Substitutions in a minibinder against a DUF4364 family protein

The target is a DUF4364 family protein from a Clostridiales bacterium.

Target sequence: MINRDTEELAENKLLLLYILSEAGTPLSKNQVTQVVLENNLMNYFSMQQFLAELVQKGLVVCYEDMGRHFYRIHHRGSEVLSLFLIRIPDTLKKDLKQYLTDKGMIMKRENSVQSSYLAESSGTYSVYLKLTPEDGASFEMKVPIASEKNAKKICAYWNEKAPDLCREIVRLLEEQDVH

Starting binder: MEDRDERYEDYFEDLEILIRFARLLKARLRRNDDDDEDIRLYFKVFIMILGGDDDEDDFDFFLRLPRQ

Predicted starting complex, target first:
């Protein structure tokens, strides 16, 4: 006989599949956490455990990009979701769909801008900056910086202004006279 | 030695079978939605796919359900 606790575990994992399917973009662990906690779906520890189990079962893909873990539904997970979608209450599906629509542009923007820095044996810092727009080619830079203070400042400024900075760089390169 | 975790390999094979069976059950329910046994099996397959994470008898439980 299957008890209510087992049923709730299965339903919560199905909710995670639904969130990843409806998001329209891969989600970071922090973004999955935000969706789950702001909608009161499950606690953080359970969310992490269930997400790891879905990856282990091959229903969700986890990959790393510049030190962040991203999650997307695997096509096998989409099959499972489609088969059992009726287990999710219609009102909850509507609420989650609306939430993800409202947050979608912010989440896509957060995912497209990335920065990090690493200390080198020389005592300098390698700063990595990346902009990956949804519809275009990525912009990437690796810059040696002498101090950790400045490396941090550069990463913070990139996180705030990357699209503007990339646009300005291209404008300057296009407008220069070549002799 | 070929020391793979047999639970992962067995689970993966069971998952493929369970998904195929769930697909067949859904198709049967679409044609004959009053079949109580098919509704019961659908729910048990849902639990088997997503509900248990360490139950090595999940596949045997599914195959040994009484047919009444």
């Amino acid at each position: 006989m299957i008890n209510r606790d087992t049923e709730e575990l299965a339903e919560n994992k199905l909710l995670l599949l639904y969130i990843l399917s409806e998001a329209g973009t891969p989600l970071s662990k922090n973004q999955v956490t935000q969706v789950v906690l702001e909608n009161n779906l499950m606690n953080y520890f359970s969310m992490q455990q269930f997400l790891a189990e879905l990856v282990q079962k091959g229903l969700v893909v986890c990959y790393e990009d510049m030190g962040r873990h991203f999650y997307r539904i695997h096509h096998r997970g989409s099959e499972v979701l489609s088969l059992f979608l009726i287990r999710i209450p219609d009102t909850l599906k509507k609420d989650l769909k609306q939430y993800l629509t409202d947050k979608g542009m912010i989440m896509k923007r957060e995912n497209s801008v990335q920065s990090s820095y690493l200390a080198e044996s020389s005592g300098t810092y390698s700063v990595y900056l990346k902009l990956t727009p949804e519809d275009g080619a990525s912009f990437e830079m690796k810059v040696p910086i002498a101090s950790e203070k400045n490396a941090k400042k550069i990463c913070a400024y990139w996180n705030e202004k990357a699209p503007d900075l990339c646009r300005e760089i291209v404008r300057l390169l296009e407008e220069q006279d070549v002799h | 030695m070929e020391d793979r975790d047999e639970r992962y390999e067995d689970y993966f094979e069971d998952l493929e079978i369970l998904i195929r069976f769930a697909r067949l059950l859904k198709a049967r329910l679409r044609r004959n939605d009053d079949d109580d046994e098919d509704i019961r099996l659908y729910f048990k397959v849902f639990i088997m796919i997503l509900g248990g994470d360490d139950d090595e008898d999940d596949f045997d439980f599914f195959l040994r359900l009484p047919r009444q």

All structures and all gains or losses in binding described here are computed, and none has been checked by experiment.

What happens when the starting binder, our first reference, takes Phe12Ile, Val45Gln and Ile47Trp? The mutant comes out far behind in the prediction. In the reference, Phe12 lies against target Arg76, Val45 grazes target Phe84, and Ile47 rests on target Ile2, Thr6 and Glu7. Tryptophan may be too bulky there, but the mutant cannot be placed reliably, so its contacts are unknown.

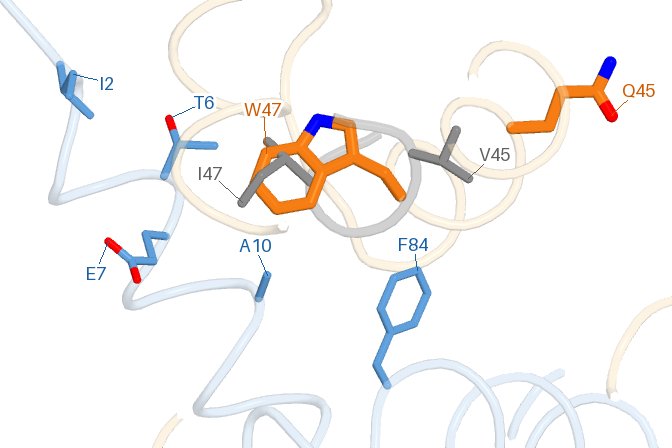
Ile47Trp and Val45Gln near target Ile2, Thr6, Glu7 and Phe84, with old side chains gray, new ones orange and target residues blue. Throughout, dashed lines are the polar contacts of just the one model drawn; some don't hold up in repeat predictions, and the text doesn't count them.

How does the binder fare with Phe12Leu, Leu15Tyr, Tyr42Lys and Ile49Val? It ranks far worse, with no dependable model of the complex. Binder Tyr42 and Ile49 originally cover target Phe84, and Ile49 also meets target Val80. A charged lysine and a shorter valine may cover this nonpolar patch poorly.

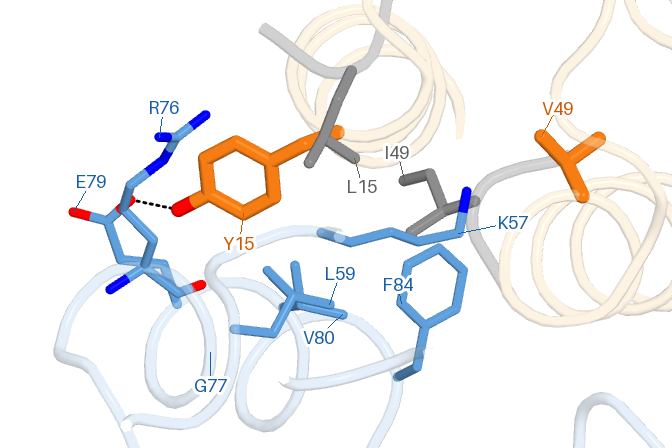
Leu15Tyr and Ile49Val near target Lys57, Arg76, Val80 and Phe84.

What about Tyr42Phe, Lys44Phe and Leu50His? The calculation disfavors this mutant and leaves its placement uncertain. Binder Leu50 normally nestles against target Ala10, Leu14 and Val80, while its backbone hydrogen-bonds to target Lys13. Polar histidine plausibly suits that hydrocarbon surface less well, though the other substitutions may contribute.

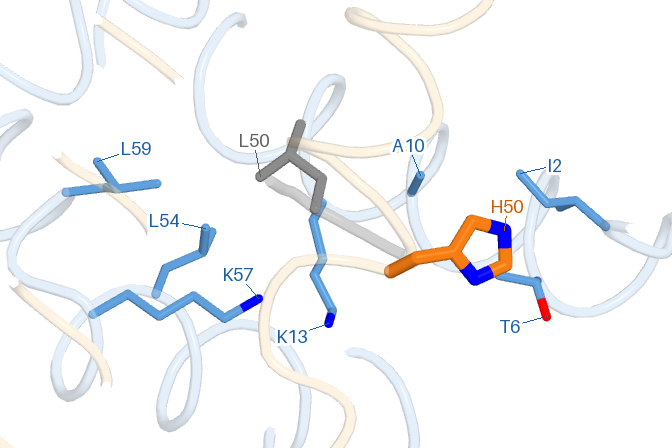
Leu50His, overlaid on the reference pose, near target Ala10, Lys13 and Leu59.

Where do Tyr11Ile, Arg23Lys and Leu50Gln leave the binder? It is far inferior by the score. In the reference, Tyr11 leans on target Lys57 and Arg23 forms a salt bridge with target Glu79. No trustworthy pose shows what survives, but burying a polar amide in place of Leu50 is likely to be costly.

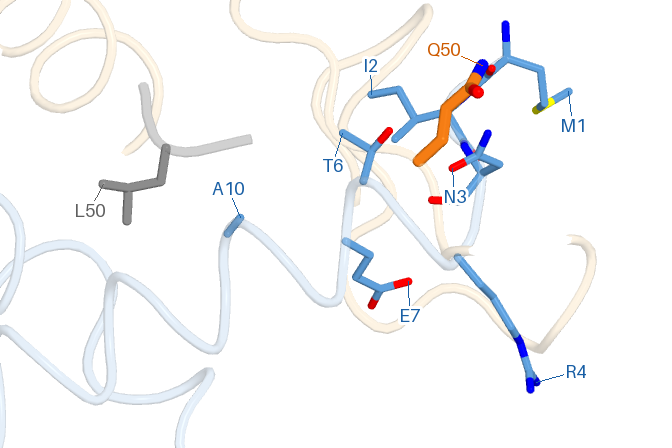
Leu50Gln, overlaid on the reference pose, near target Thr6, Glu7 and Ala10.

What does Phe43Ala do on its own? The mutant comes out ahead in the prediction and becomes the reference. The phenylalanine presses against target Glu7 and Arg87, whereas alanine only brushes target Ile2 and Arg87. Elsewhere, binder Ile19 gains contact with target Glu79. Removing a large ring from beside charged residues may let the helices settle more comfortably.

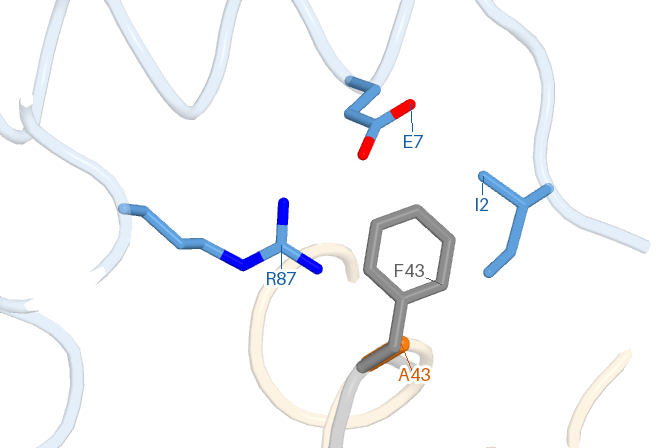
Phe43Ala with target Ile2, Glu7 and Arg87.

How do Ile19Val, Ala22Val, Phe46Tyr and Gly51Asp compare with this reference? They are strongly disfavored by the calculation, and no reliable pose emerges. Binder Ile19 had touched target Glu79 and Val80, while binder Phe46 sat among target Ala10, Glu11, Leu14, Phe84 and Arg87. Shortening the former or burying a hydroxyl on the latter could each be responsible.

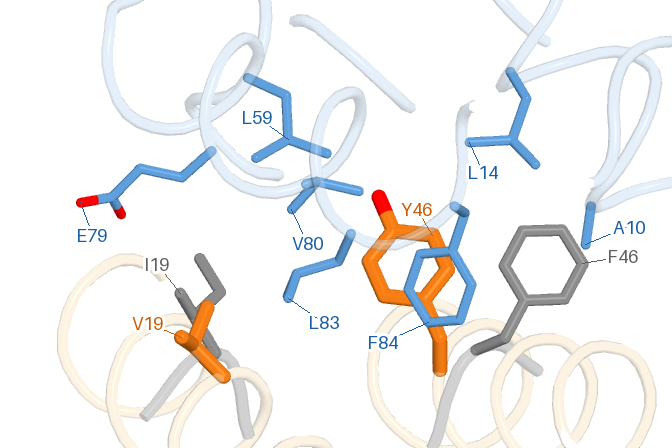
Phe46Tyr and Ile19Val near target Ala10, Leu14, Val80 and Phe84.

And Phe46Asn alone? The mutant ranks far worse and has no convincing position on the target. Here the loss belongs to a single substitution. Small, polar asparagine presumably cannot replace the ring's broad contact with target Ala10, Leu14, Phe84 and their neighbors.

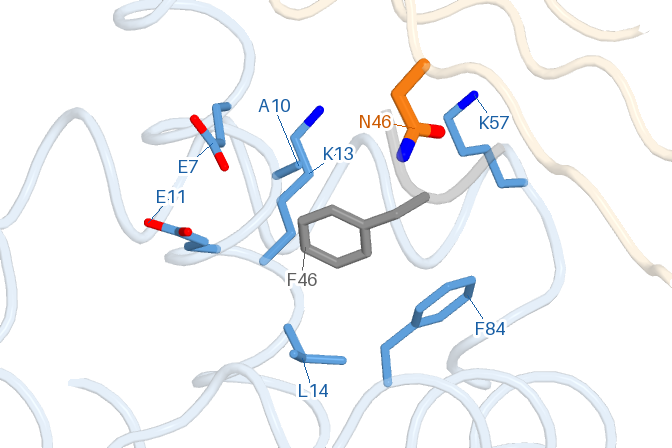
Phe46Asn, overlaid on the reference pose, near target Ala10, Leu14 and Phe84.

What follows from Leu24Gly, Ile47Leu, Gly51His and Asp58Ala? The prediction puts this mutant far behind, with its placement unresolved. In the reference, Ile47 meets target Thr6 and Glu7, and Asp58 meets target Met1. Binder Leu24 has no lasting target contact, but flexible glycine there could destabilize the first helix.

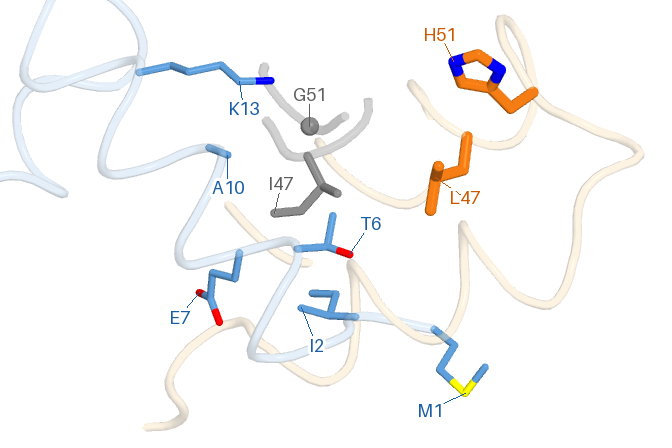
Ile47Leu and Gly51His, overlaid on the reference pose, near target Thr6, Glu7 and Ala10.

How does the binder respond to Glu16Ser, Ile49Gln, Leu50Gln and Gly52Lys? It is far inferior by the score, and its new contacts cannot be assigned. Serine cannot keep the salt bridge from binder Glu16 to target Arg76. The glutamines also replace the hydrocarbon that Ile49 and Leu50 lay over target Val80, probably a poor exchange.

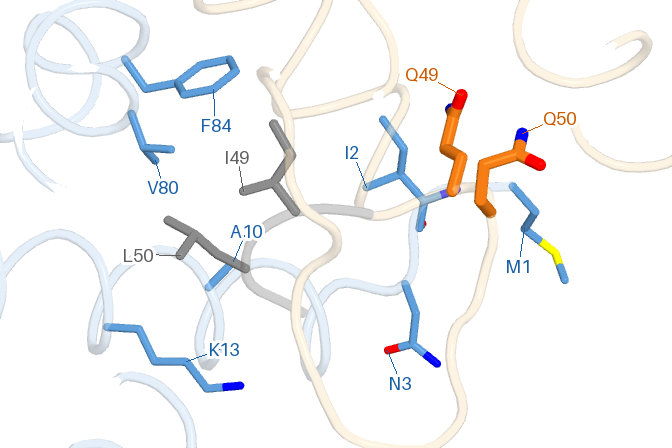
Leu50Gln and Ile49Gln, overlaid on the reference pose, near target Ala10, Val80 and Phe84.

What comes of Tyr11His, Tyr42Phe and Gly51His? The mutant is favored by the calculation and takes over as the reference. Binder Phe42 stays against target Phe84, giving up tyrosine's hydrogen bond to the backbone of target Leu83, and binder Lys26 now bonds to that backbone. His51 rests on target Thr6, which glycine only skimmed, while position 11 has no persistent contact before or after. The added contacts may explain the gain, but no substitution is isolated. Tyr42Phe and Gly51His both appeared in losing mutants, so a group's result need not apply to each member.

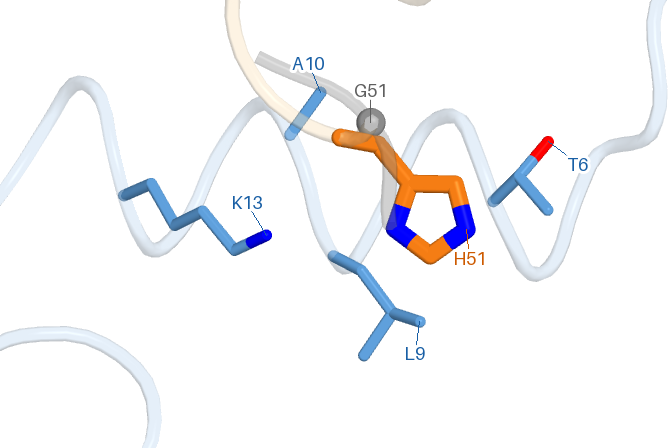
Gly51His with target Thr6, Leu9, Ala10 and Lys13.

What is the effect of Leu15Asn, Ile19Thr and Leu50Gln? The mutant ranks far worse and yields no credible complex. Each substitution makes a nonpolar binder residue polar. Leu15 had little contact to lose, but Ile19 and Leu50 both covered target Val80, so weaker hydrophobic packing is a reasonable inference.

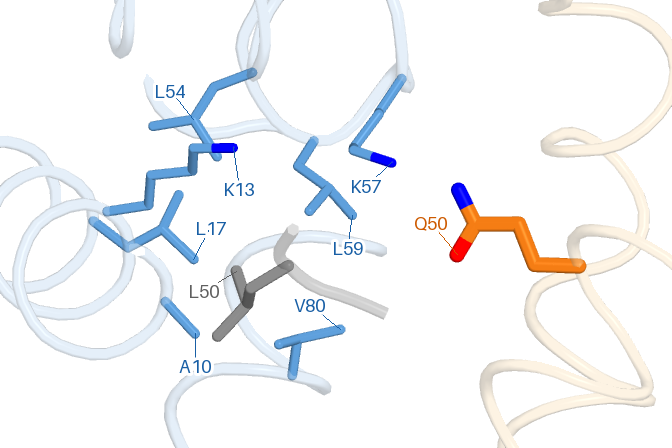
Leu50Gln, overlaid on the reference pose, near target Ala10, Lys13 and Val80.

How do Phe12Leu, Lys44Gln, Leu50Met and Gly52Gln turn out? They come out far behind in the prediction. Binder Met50 lies against target Lys13 and Leu59, losing leucine's contacts with target Ala10, Leu14 and Val80 and its backbone hydrogen bond. The other changed positions touch the target lightly at most. This suggests that shape matters at position 50, as well as nonpolar character.

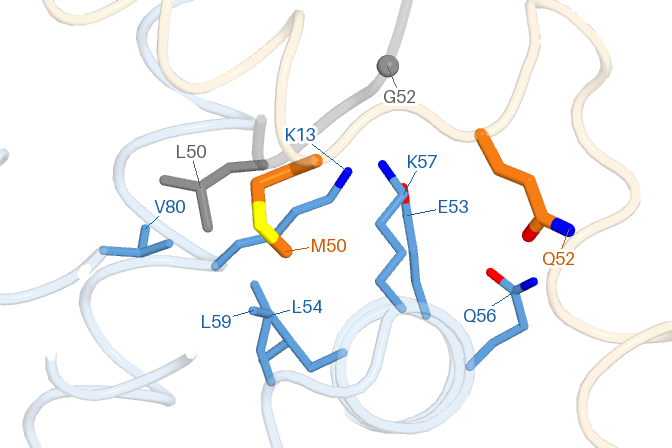
Leu50Met and Gly52Gln near target Lys13, Lys57, Leu59 and Val80.

What if the binder carries Glu16Gln, Val45Met, Leu50Asp and His51Gln? The calculation strongly disfavors it and cannot settle on a pose. The histidine that met target Thr6 is gone, and aspartate brings a charge to the site lined by target Ala10, Leu14 and Val80. Stripping water from that charge is a likely penalty.

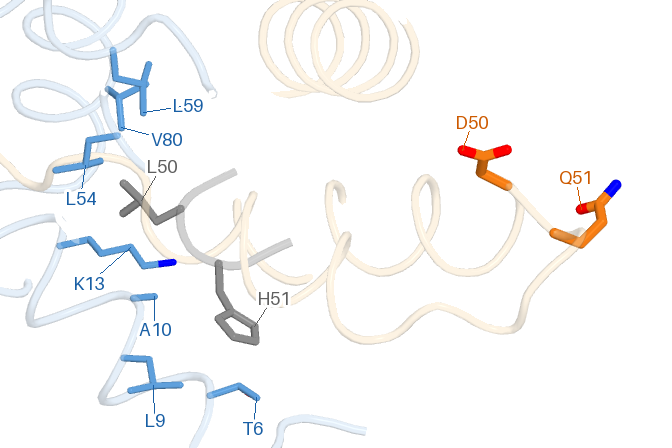
Leu50Asp and His51Gln, overlaid on the reference pose, near target Thr6, Ala10 and Val80.

What does Pro66Leu change? The mutant ranks about level, and the reference stays. Neither residue in this binder loop keeps contact with the target, which fits the result.

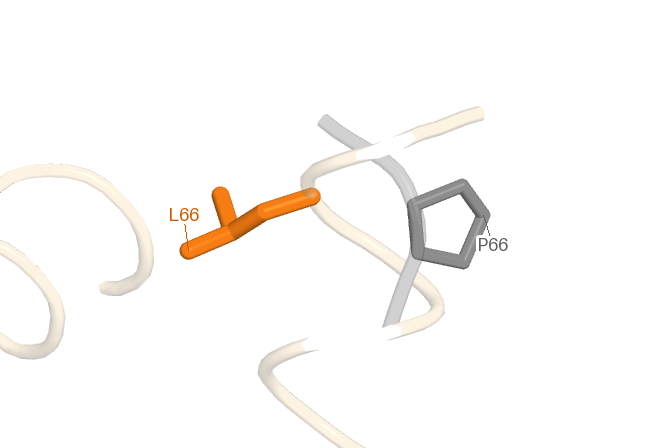
Pro66Leu, with no target residue near enough to draw.

How does Phe12Val fare? It roughly ties by the score and is not kept. Valine sits against target Arg76, which phenylalanine now only grazes, while binder Leu15 gains contact with target Leu59 and binder Glu16 with target Arg76. The contacts do not explain why no gain follows.

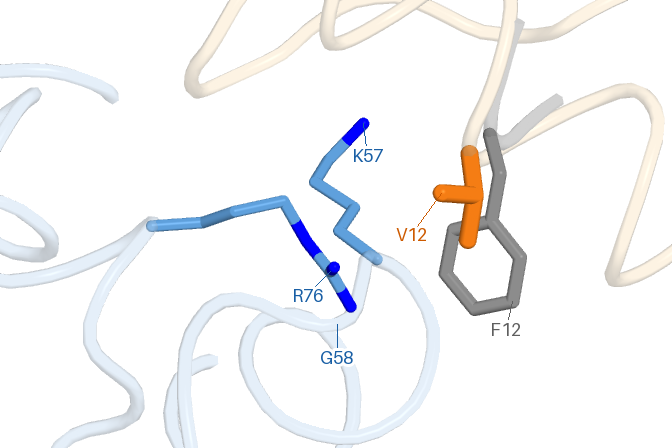
Phe12Val with target Lys57, Gly58 and Arg76.

What about Asp3Met? The prediction is essentially unchanged, and the reference stands. The binder loses a negative charge, but neither side chain engages the target consistently.

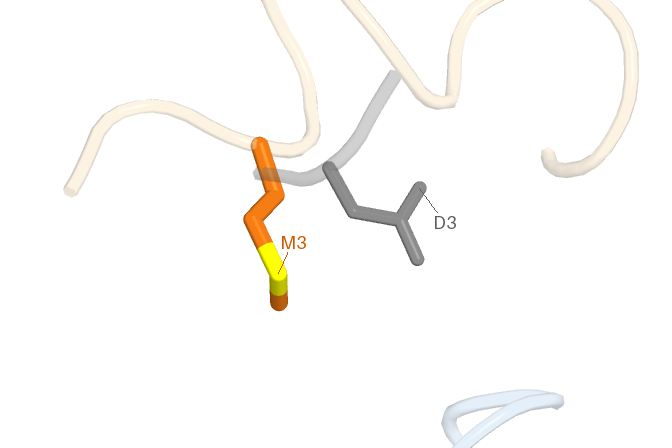
Asp3Met, with the old binder overlaid on the new pose and no target residue near enough to draw.

Where does Lys44Leu place the binder? It comes out about even in the prediction and is set aside. Lysine skims target Met1 and Ile2, whereas leucine settles on Ile2, as does binder Ile47. The backbone of binder Gly52 also hydrogen-bonds to target Lys57. Again, extra contacts bring no clear computed benefit.

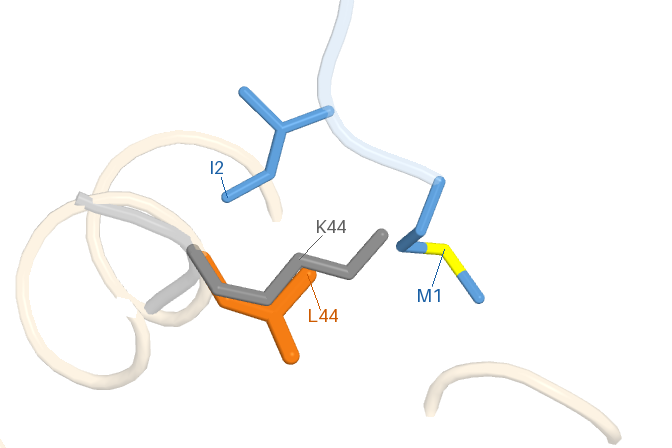
Lys44Leu with target Met1 and Ile2.

What do Asp10Glu, Phe12Leu, Glu16Asp and Phe62Met do together? The mutant is superior by the score and becomes the reference. Binder Leu12 lies along target Arg76 and binder Asp16 forms a salt bridge with it, where their predecessors made only glancing contact. Binder His11 now rests on target Lys57 and hydrogen-bonds to its backbone, and binder Ile47 reaches target Ile2. Positions 10 and 62 make no lasting contact, so a closer fit around Arg76 is plausible, though the credit cannot be divided.

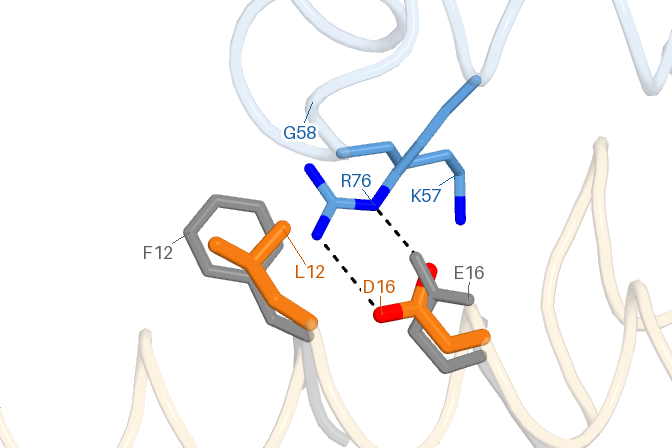
Phe12Leu and Glu16Asp with target Lys57, Gly58 and Arg76.

This mutant is the best design overall and comes out far ahead of the start in the prediction, with a confidently modelled interface. It carries Asp10Glu, Tyr11His, Phe12Leu, Glu16Asp, Tyr42Phe, Phe43Ala, Gly51His and Phe62Met.

Final binder: MEDRDERYEEHLEDLDILIRFARLLKARLRRNDDDDEDIRLFAKVFIMILHGDDDEDDFDFMLRLPRQ

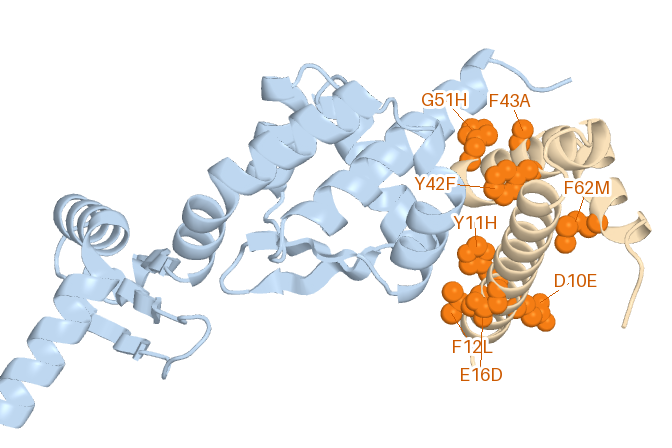
The whole final complex, with the target pale blue, the binder pale orange and side chains that differ from the start as orange spheres.

The predictions favor a binder that covers target Ala10, Leu14, Val80 and Phe84 with nonpolar side chains: phenylalanine at binder positions 42 and 46, isoleucine at 19 and 49, and leucine at 50. The evidence is most direct for Phe46. Every mutant replacing Leu50 also ranks worse, though each carries other substitutions.

Around that core, the favored design pairs binder Asp16 with target Arg76 and binder Arg23 with target Glu79, while binder Lys26 hydrogen-bonds to the backbone of target Ser82 and Leu83. Binder histidines 11 and 51 meet target Lys57 and Thr6, respectively. The calculation prefers small alanine to phenylalanine at binder position 43 and is indifferent to the single substitutions tried at 3, 12, 44 and 66. Above all, the predictions argue against polar or charged replacements in the nonpolar core, and against assuming that another hydrophobic residue can stand in for Leu50.